# Mutating a nanobody against a KTSC domain

Our target is a KTSC domain-containing protein from a marine sediment metagenome, and the sequence may cover just one domain of it.

Target sequence: MAKFVPVVSAAMTAIKFERETGRLVVQFGEDSFYEYDGVSNEVVLDVLFADSIGSAFSALVKRGGFAFRKIPAAQA

Starting nanobody: QVQLVESGGGLVQAGGSLRLSCAASGRTFSTYVMGWFRQAPGKEREFVAAILLILDSTYYADSVKGRFTISRDNAKNTVYLQMNSLKPEDTAVYYCAAARGYGGLMKAGEYDYWGQGTQVTVSS

Predicted structure:
């Protein structure tokens, strides 16, 4: 199963990506978590390899038309 | 800590192939990003390829896509760069690198550990 990896970003702390389902969970700060559905592996890689992970996440994921919700840390 | 040692560099004719190895000593975990960079004389160090085992994924610079393949042998703690269809513009010192954090992974400054480099020279 996927696990969280630390990200280099001002706002984002970590991500977890389940490649088989497209479930992307993003941690902001210490305890805010957002879950995105149906994100492709290619989109995740483009975010991680972009000059600014935060800007790329905003453009490719947040504004990418994916269903999402805030979730509690226990469900992350 | 982590020590990285590259090998496999050398002189090869254009169109030829070469395989680079990066042996990691110490503990190398599946959460590290392992990558290859290269530096030609008078140029900045540039990203070549990376492998992200936790995402079961590879990522390549446009200039090497379709010609280079990065792979990993977890049992040997070794990362490989298979270089096919080599061109004179591939001539460089090739460096293995590792990053703990994810983000800006095309930037050399985001990598925490570096090898000494291995010279690759492609003659026309």
């Amino acid at each position: 199963m996927a696990k969280f990896v630390p990200v280099v970003s001002a706002a984002m702390t970590a991500i977890k990506f389940e490649r088989e389902t497209g479930r992307l969970v993003v941690q902001f700060g210490e305890d805010s978590f957002y879950e995105y559905d149906g994100v492709s592996n290619e989109v995740v890689l483009d975010v991680l390899f972009a000059d600014s992970i935060g800007s790329a996440f905003s453009a490719l994921v947040k504004r990418g038309g994916f269903a999402f919700r805030k979730i509690p840390a226990a469900q992350a | 800590q982590v020590q990285l040692v590259e090998s496999g560099g050398g002189l090869v004719q254009a169109g030829g192939s070469l395989r680079l190895s990066c042996a990691a000593s110490g503990r190398t975990f599946s959460t590290y990003v392992m990558g290859w960079f290269r530096q030609a004389p008078g140029k900045e160090r540039e990203f070549v390829a990376a492998i992200l085992l936790i995402l079961d994924s590879t990522y390549y610079a446009d200039s090497v896509k379709g010609r280079f393949t990065i792979s990993r042998d977890n049992a040997k703690n070794t990362v490989y760069l298979q270089m096919n269809s080599l061109k004179p513009e591939d001539t460089a010192v090739y460096y293995c690198a590792a990053a703990r954090g994810y983000g800006g992974l095309m930037k050399a400054g985001e990598y925490d550990y570096w090898g000494q480099g291995t010279q690759v020279t492609v003659s026309s």

The target's site combines an N-terminal stretch from Lys3 to Val8, the neighbourhood of Phe17 and Arg19, and a helical patch bearing Leu45, Leu48 and Phe49. The nanobody meets it mainly through CDR2 and CDR3. Numbering is sequential along each chain and follows no antibody scheme.

All the structures and binding effects we discuss are computed; none is measured. In each round, a script mutates the best design so far, the incumbent, and we compare the two.

## Round 1: Y59R and L105N

The binder's Tyr59, in CDR2, lies against the target's Leu45 and Phe49. Leu105, in CDR3, packs against Leu48 and Phe49 and forms a backbone hydrogen bond with Leu48.

With both replaced, predicted binding is sharply reduced. Arg59 keeps only Phe49, Asn105 just grazes Leu48, and several contacts elsewhere disappear. Polar side chains probably cover this greasy patch poorly, though we cannot apportion the blame.

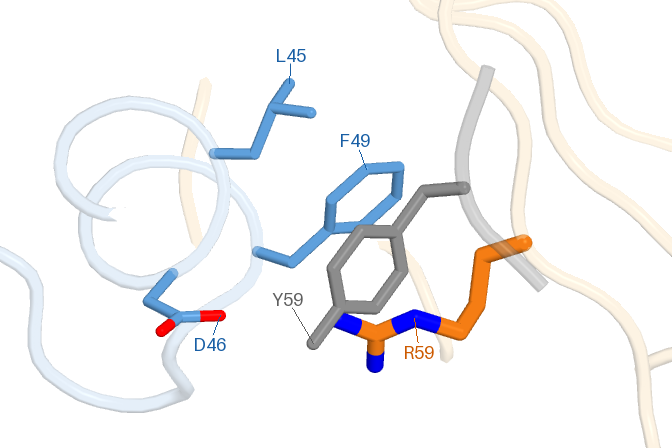
Y59R beside the target's Leu45, Asp46 and Phe49, with the old side chain gray, the new one orange and target residues blue. Dashes in these pictures mark polar contacts in a single prediction; the description keeps to bonds found in a majority of the models.

## Round 2: S57G and Y102H

Ser57, in CDR2, hydrogen-bonds to the target's Arg19 and Asn41 and touches Leu45. Tyr102, in CDR3, packs against the target's Val5 and Leu48 while its backbone pairs with Pro6 and Val8.

The variant ranks far lower. Glycine has no hydroxyl, and both of the serine's bonds vanish. His102 keeps the tyrosine's contacts and adds a bond to Pro6, but the binder's Asp56 and Leu105 lose backbone bonds. Either mutation could be responsible.

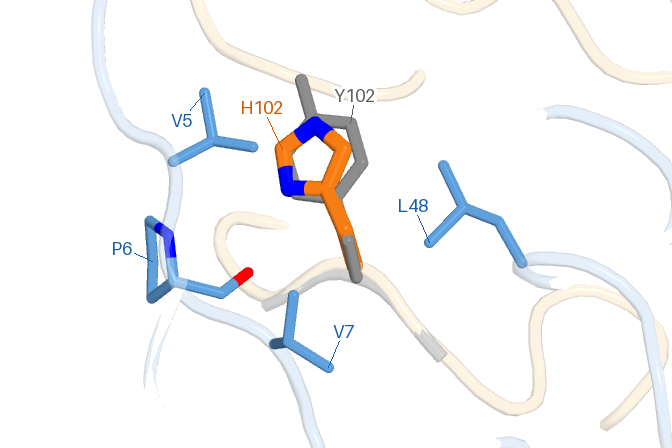
Y102H with the target's Val5, Pro6, Val7 and Leu48.

## Round 3: Y102I and G104P

Again we change Tyr102, which bridges the target's Val5 and Leu48, now together with Gly104, whose backbone bonds to Leu48.

The modelled interface deteriorates severely, leaving no reliable pose to inspect. Proline lacks an amide hydrogen and isoleucine branches close to the backbone, so either might disturb the way this loop pairs with the target.

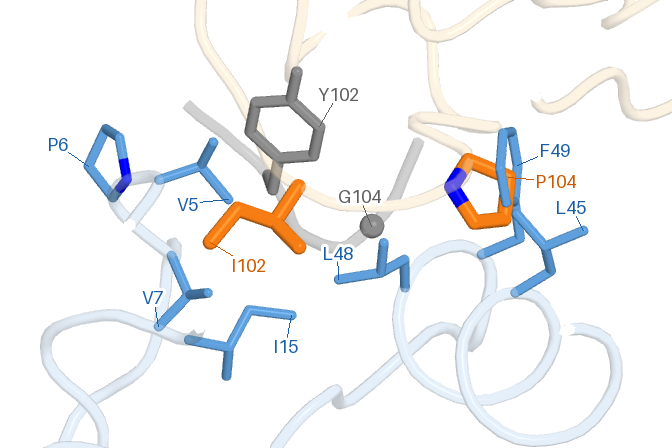
Y102I and G104P laid onto the incumbent's pose, near the target's Val5, Leu48 and Phe49.

## Round 4: Y102N

Here the only mutation is at Tyr102, whose ring rests on the target's Val5 and Leu48.

The result is far inferior by the score, and the binder cannot be placed with confidence. Asparagine could in principle make the same backbone bonds, so the side chain seems to matter: a small amide is probably a poor substitute for a broad ring.

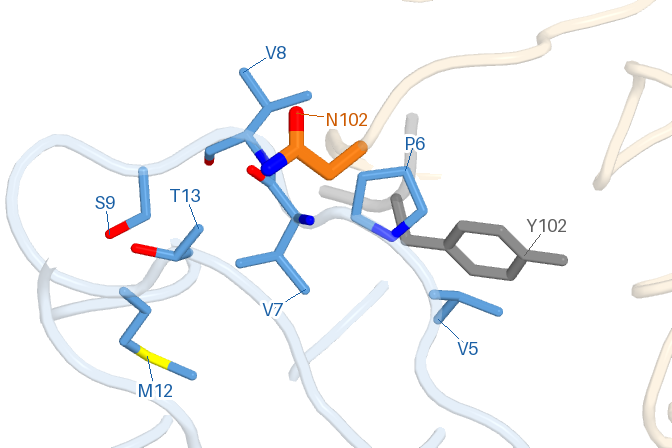
Y102N superimposed on the incumbent's pose, beside the target's Val5 to Val8.

## Round 5: L55I

Leu55, in CDR2, touches the target's Phe17 and makes a backbone hydrogen bond to Arg19.

Predicted binding is essentially unchanged. Ile55 preserves both interactions, suggesting that the exact branching matters little here. The starting design remains the incumbent.

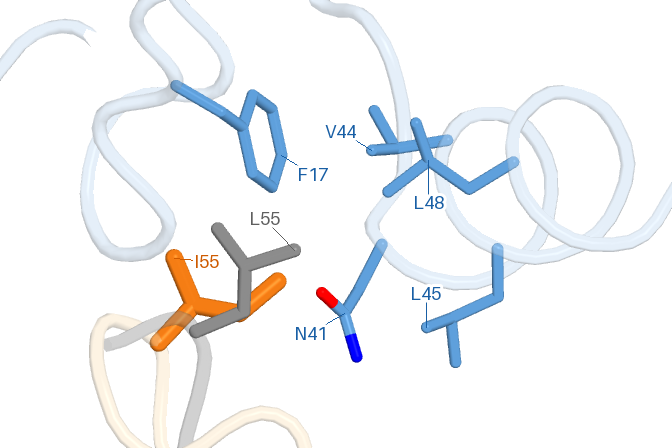
L55I near the target's Phe17, Asn41 and Leu45.

## Round 6: S57Y, Y59V and M106F

Ser57 bonds to the target's Arg19 and Asn41, Tyr59 covers Leu45 and Phe49, and Met106, in CDR3, also leans on Phe49.

This combination ranks much lower and yields no trustworthy pose. Two side chains grow while one shrinks, which may spoil the fit around the helix, but we cannot separate their effects.

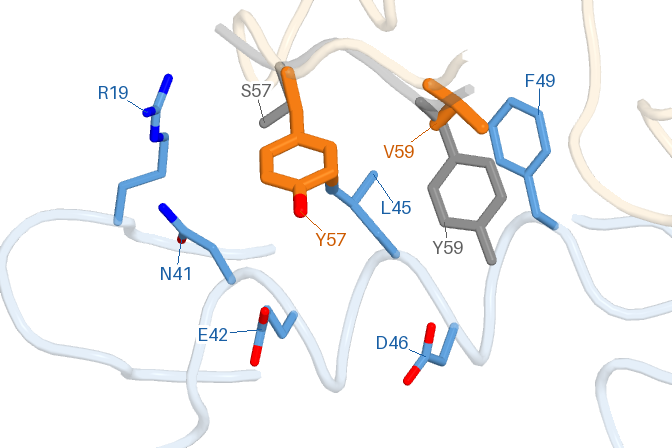
S57Y and Y59V with the target's Arg19, Asn41, Leu45 and Phe49.

## Round 7: L55T, Y102T and L105N

All three original residues make hydrophobic contacts with the target: Leu55 with Phe17, Tyr102 with Val5 and Leu48, and Leu105 with Leu48 and Phe49.

Predicted binding is greatly reduced, and the binder's placement becomes uncertain. Losing so much nonpolar surface at once is a plausible cause, although this tells us little about any single mutation.

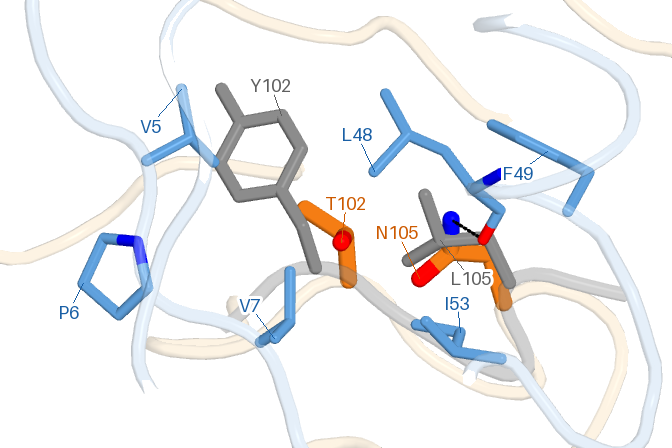
Y102T and L105N near the target's Val5, Leu48 and Phe49.

## Round 8: Y102F

This mutation removes just the hydroxyl from Tyr102, keeping the ring that meets the target's Val5 and Leu48.

The variant is inferior by the score. Phe102 retains the packing and backbone pairing and even reaches the target's Ile15, while Gly104 loses its bond to Leu48. The hydroxyl may help seat the loop, but it has no evident bonding partner on the target.

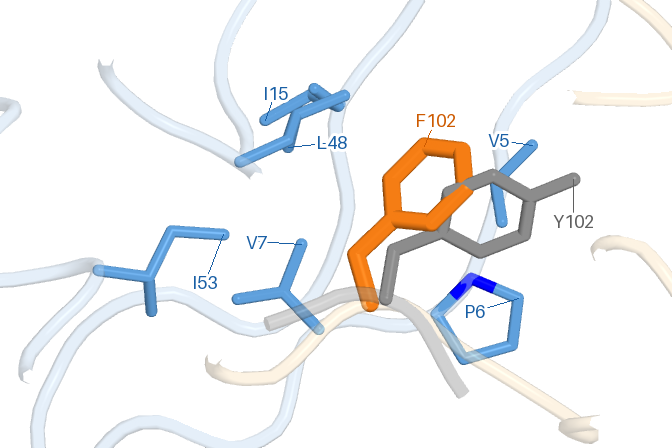
Y102F among the target's Val5, Ile15 and Leu48.

## Round 9: F29D and I54V

Phe29, in CDR1, has no consistent contact with the target. Ile54, in CDR2, rests against the target's Lys3 and Val5.

The modelled interface improves, and this pair gives us a new incumbent. Asp29 stays clear of the target and Val54 keeps the same partners. The gains lie elsewhere: the binder's Tyr32 now packs against Val5 and Pro6, and Tyr102 reaches Ile15. The loops may have settled differently, through either mutation or both.

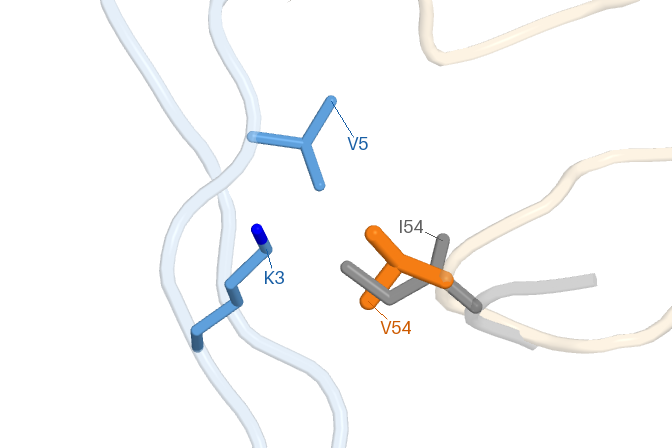
I54V next to the target's Lys3 and Val5.

## Round 10: G101S

Gly101, in CDR3, only brushes the target's Pro6.

With serine there, the design ranks higher and becomes the incumbent. Ser101 packs against Pro6, and neighbouring Tyr102 picks up the target's Val7. A side chain probably fills space that glycine leaves empty, and it may also steady the loop.

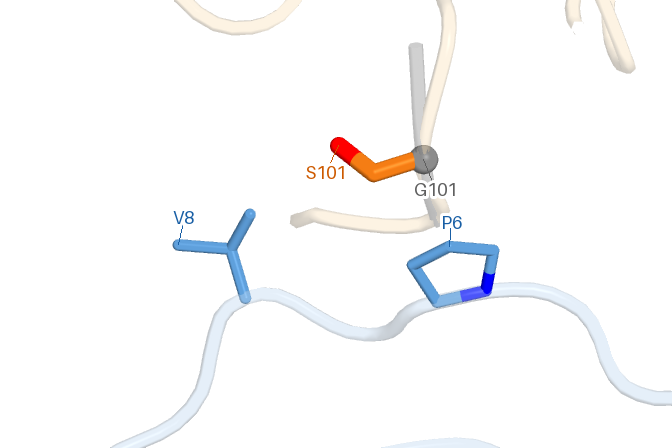
G101S beside the target's Pro6 and Val8.

## Round 11: L55T, S101K and E110A

Leu55 contacts the target's Phe17 and Arg19, Ser101 sits on Pro6, and Glu110, in CDR3, makes only glancing contact with Val8.

Predicted binding is improved, and all three mutations carry forward. Lys101 extends across the target's Pro6, Val7 and Val8, presumably using its long hydrocarbon stem. The binder's Gly103 and Gly104 make backbone bonds to Leu48, and Gly104 also to the target's Ala50.

There are costs. Thr55 keeps its Arg19 bond but gives up Phe17, Ala110 has no lasting contact, and a few other interactions fade. The added CDR3 contacts may outweigh these losses, but the credit belongs to the trio.

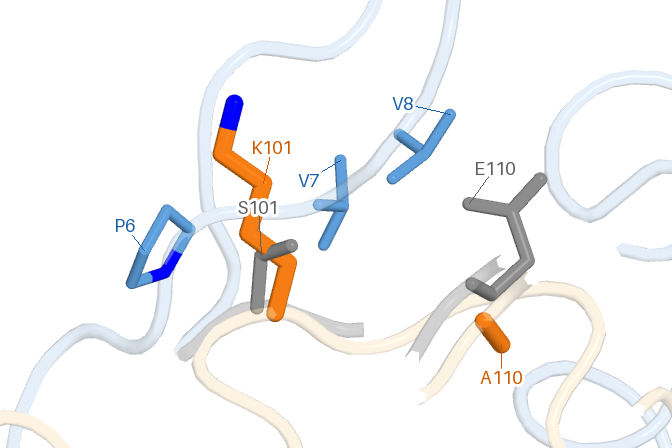
S101K and E110A with the target's Pro6, Val7 and Val8.

## Round 12: Y102H

In this incumbent, Tyr102 packs against the target's Val5, Ile15 and Leu48. We now see histidine as a lone mutation.

The modelled interface deteriorates markedly. His102 gains Val7 and a bond to Pro6 but loses Ile15, while the binder's Thr55 and Leu105 lose backbone bonds. The smaller, more polar ring probably fits less well, and an extra hydrogen bond does not compensate.

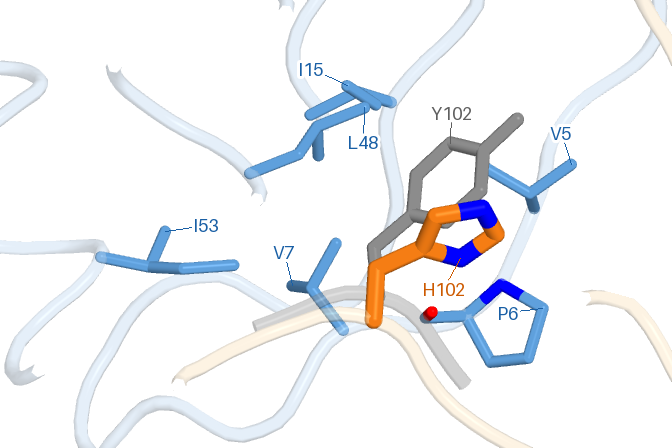
Y102H against the target's Val5, Pro6, Val7, Ile15 and Leu48.

## Round 13: Y102F

Phenylalanine returns in this newer background, replacing the tyrosine that spans the target's Val5, Ile15 and Leu48.

It ranks far lower. Phe102 misses Ile15 this time, and the binder's Val54, Thr55 and Lys101 each lose a contact, although Tyr59 gains a bond to the target's Asp46. Tyrosine is thus preferred in both backgrounds, for reasons the contacts do not fully explain.

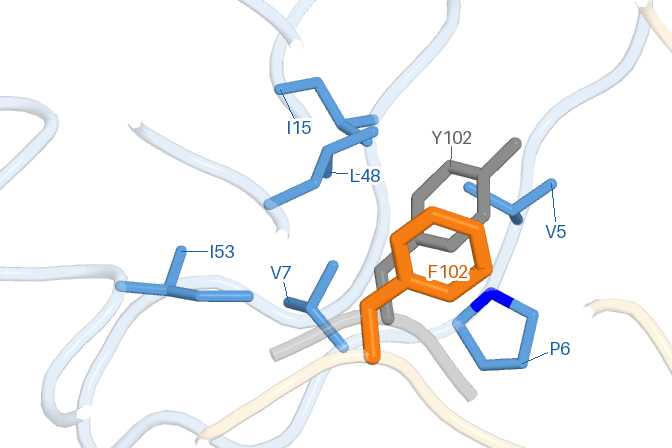
Y102F with the target's Val5, Val7, Ile15 and Leu48.

## Round 14: L105I

Leu105 nestles against the target's Leu48 and Phe49, with its backbone bonded to Leu48.

Its isomer is far inferior by the score, and no dependable pose emerges. Since size and hydrophobicity hardly change, shape is the likely issue: a branch nearer the backbone may hinder both packing and hydrogen bonding.

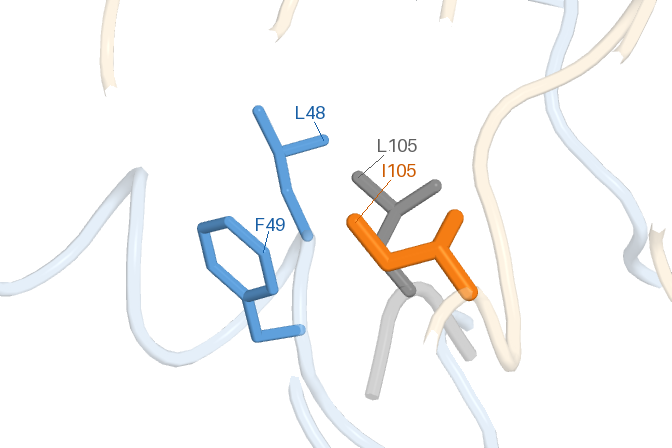
L105I beside the target's Leu48 and Phe49.

## Round 15: Y32K and Y102R

Tyr32, in CDR1, covers the target's Val5 and Pro6, while Tyr102 lies against Val5, Ile15 and Leu48.

Predicted binding is heavily reduced, with no convincing placement of the binder. Flexible, charged chains probably cannot stand in for rings on this nonpolar surface. Given the earlier results at position 102, we cannot judge Lys32 separately.

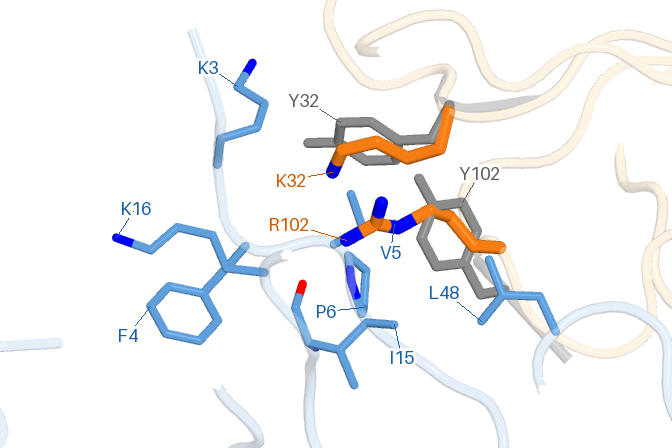
Y102R and Y32K overlaid on the incumbent's pose, near the target's Lys3, Val5, Pro6 and Leu48.

## Round 16: Y32H, V54I and G104E

Tyr32 rests on the target's Val5 and Pro6, Val54 touches Lys3, and Gly104 makes backbone bonds to Leu48 and Ala50.

Together these mutations rank lower. His32 trades Pro6 for packing and a hydrogen bond with Lys3, which Ile54 still touches. Glu104 meets the target's Asp51 and Ser52 but loses both backbone bonds; Gly103 loses its bond too, and Leu105 no longer packs against Leu48. An acid beside Asp51 may displace the loop, though it is not tested alone.

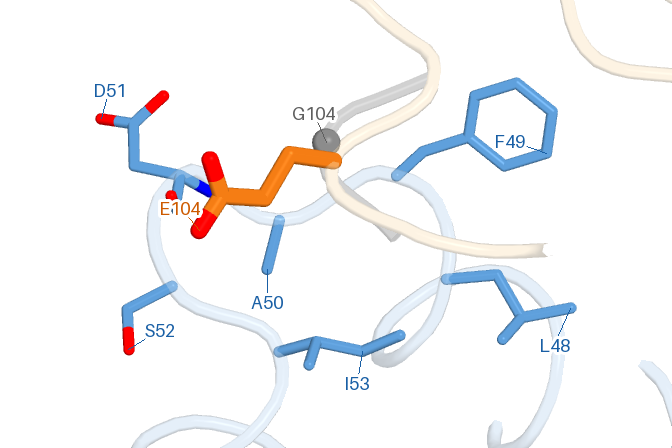
G104E alongside the target's Leu48, Ala50, Asp51 and Ser52.

## Round 17: T55D, G103R and G104D

All three positions bond through their backbones: Thr55 to the target's Arg19, Gly103 to Leu48, and Gly104 to Leu48 and Ala50.

The modelled interface deteriorates badly. None of the new residues holds a consistent contact, and Leu105 loses its backbone bond as well. Charged side chains may prevent the close approach that glycines allow, although Asp55 could also contribute.

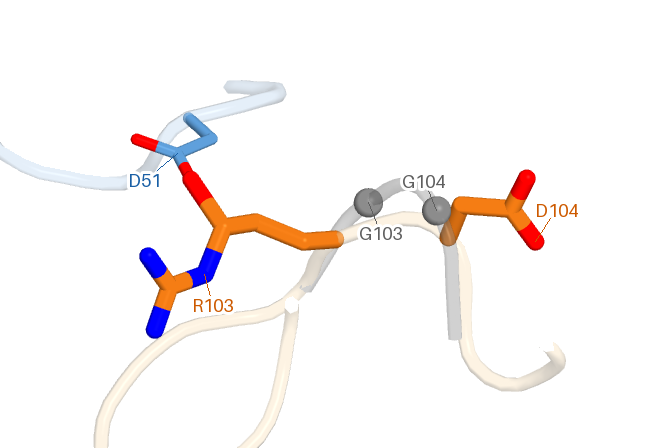
G104D and G103R near the target's Asp51, with the incumbent laid onto the variant's pose.

## What the predictions favor

The best design overall comes from round 11 and carries F29D, I54V, L55T, G101K and E110A relative to the start. It ranks far higher than the starting nanobody, and its interface is predicted with confidence.

Final sequence: QVQLVESGGGLVQAGGSLRLSCAASGRTDSTYVMGWFRQAPGKEREFVAAILLVTDSTYYADSVKGRFTISRDNAKNTVYLQMNSLKPEDTAVYYCAAARKYGGLMKAGAYDYWGQGTQVTVSS

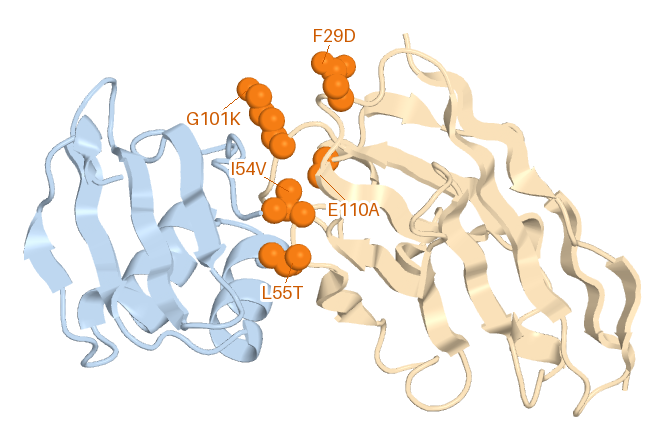
The whole final complex, with the target pale blue, the binder pale orange and side chains that differ from the start as orange spheres.

The predictions favor a CDR3 that joins the target's N-terminal stretch to its helix. They want tyrosine at 102, where even phenylalanine and histidine fall short, and leucine at 105, where even isoleucine does. Position 101 benefits from a side chain that reaches the target's Pro6, with lysine in the best design. Glycines at 103 and 104 appear to suit the close backbone pairing, and Lys107 forms a salt bridge with the target's Asp51.

Around that core, the binder's Phe47, Ala50, Leu52, Tyr59 and Met106 surround the target's Phe49, Tyr32 covers Val5 and Pro6, and small, polar Ser57 bonds to Arg19 and Asn41. Position 55 is more forgiving, keeping its backbone bond as leucine, isoleucine or threonine.

The predictions argue against replacing Tyr102 or Leu105. Less firmly, since these mutations come only in combinations, they also discourage polar residues over the Leu45 and Phe49 patch, changes to Ser57, and proline or charged side chains in place of the two glycines.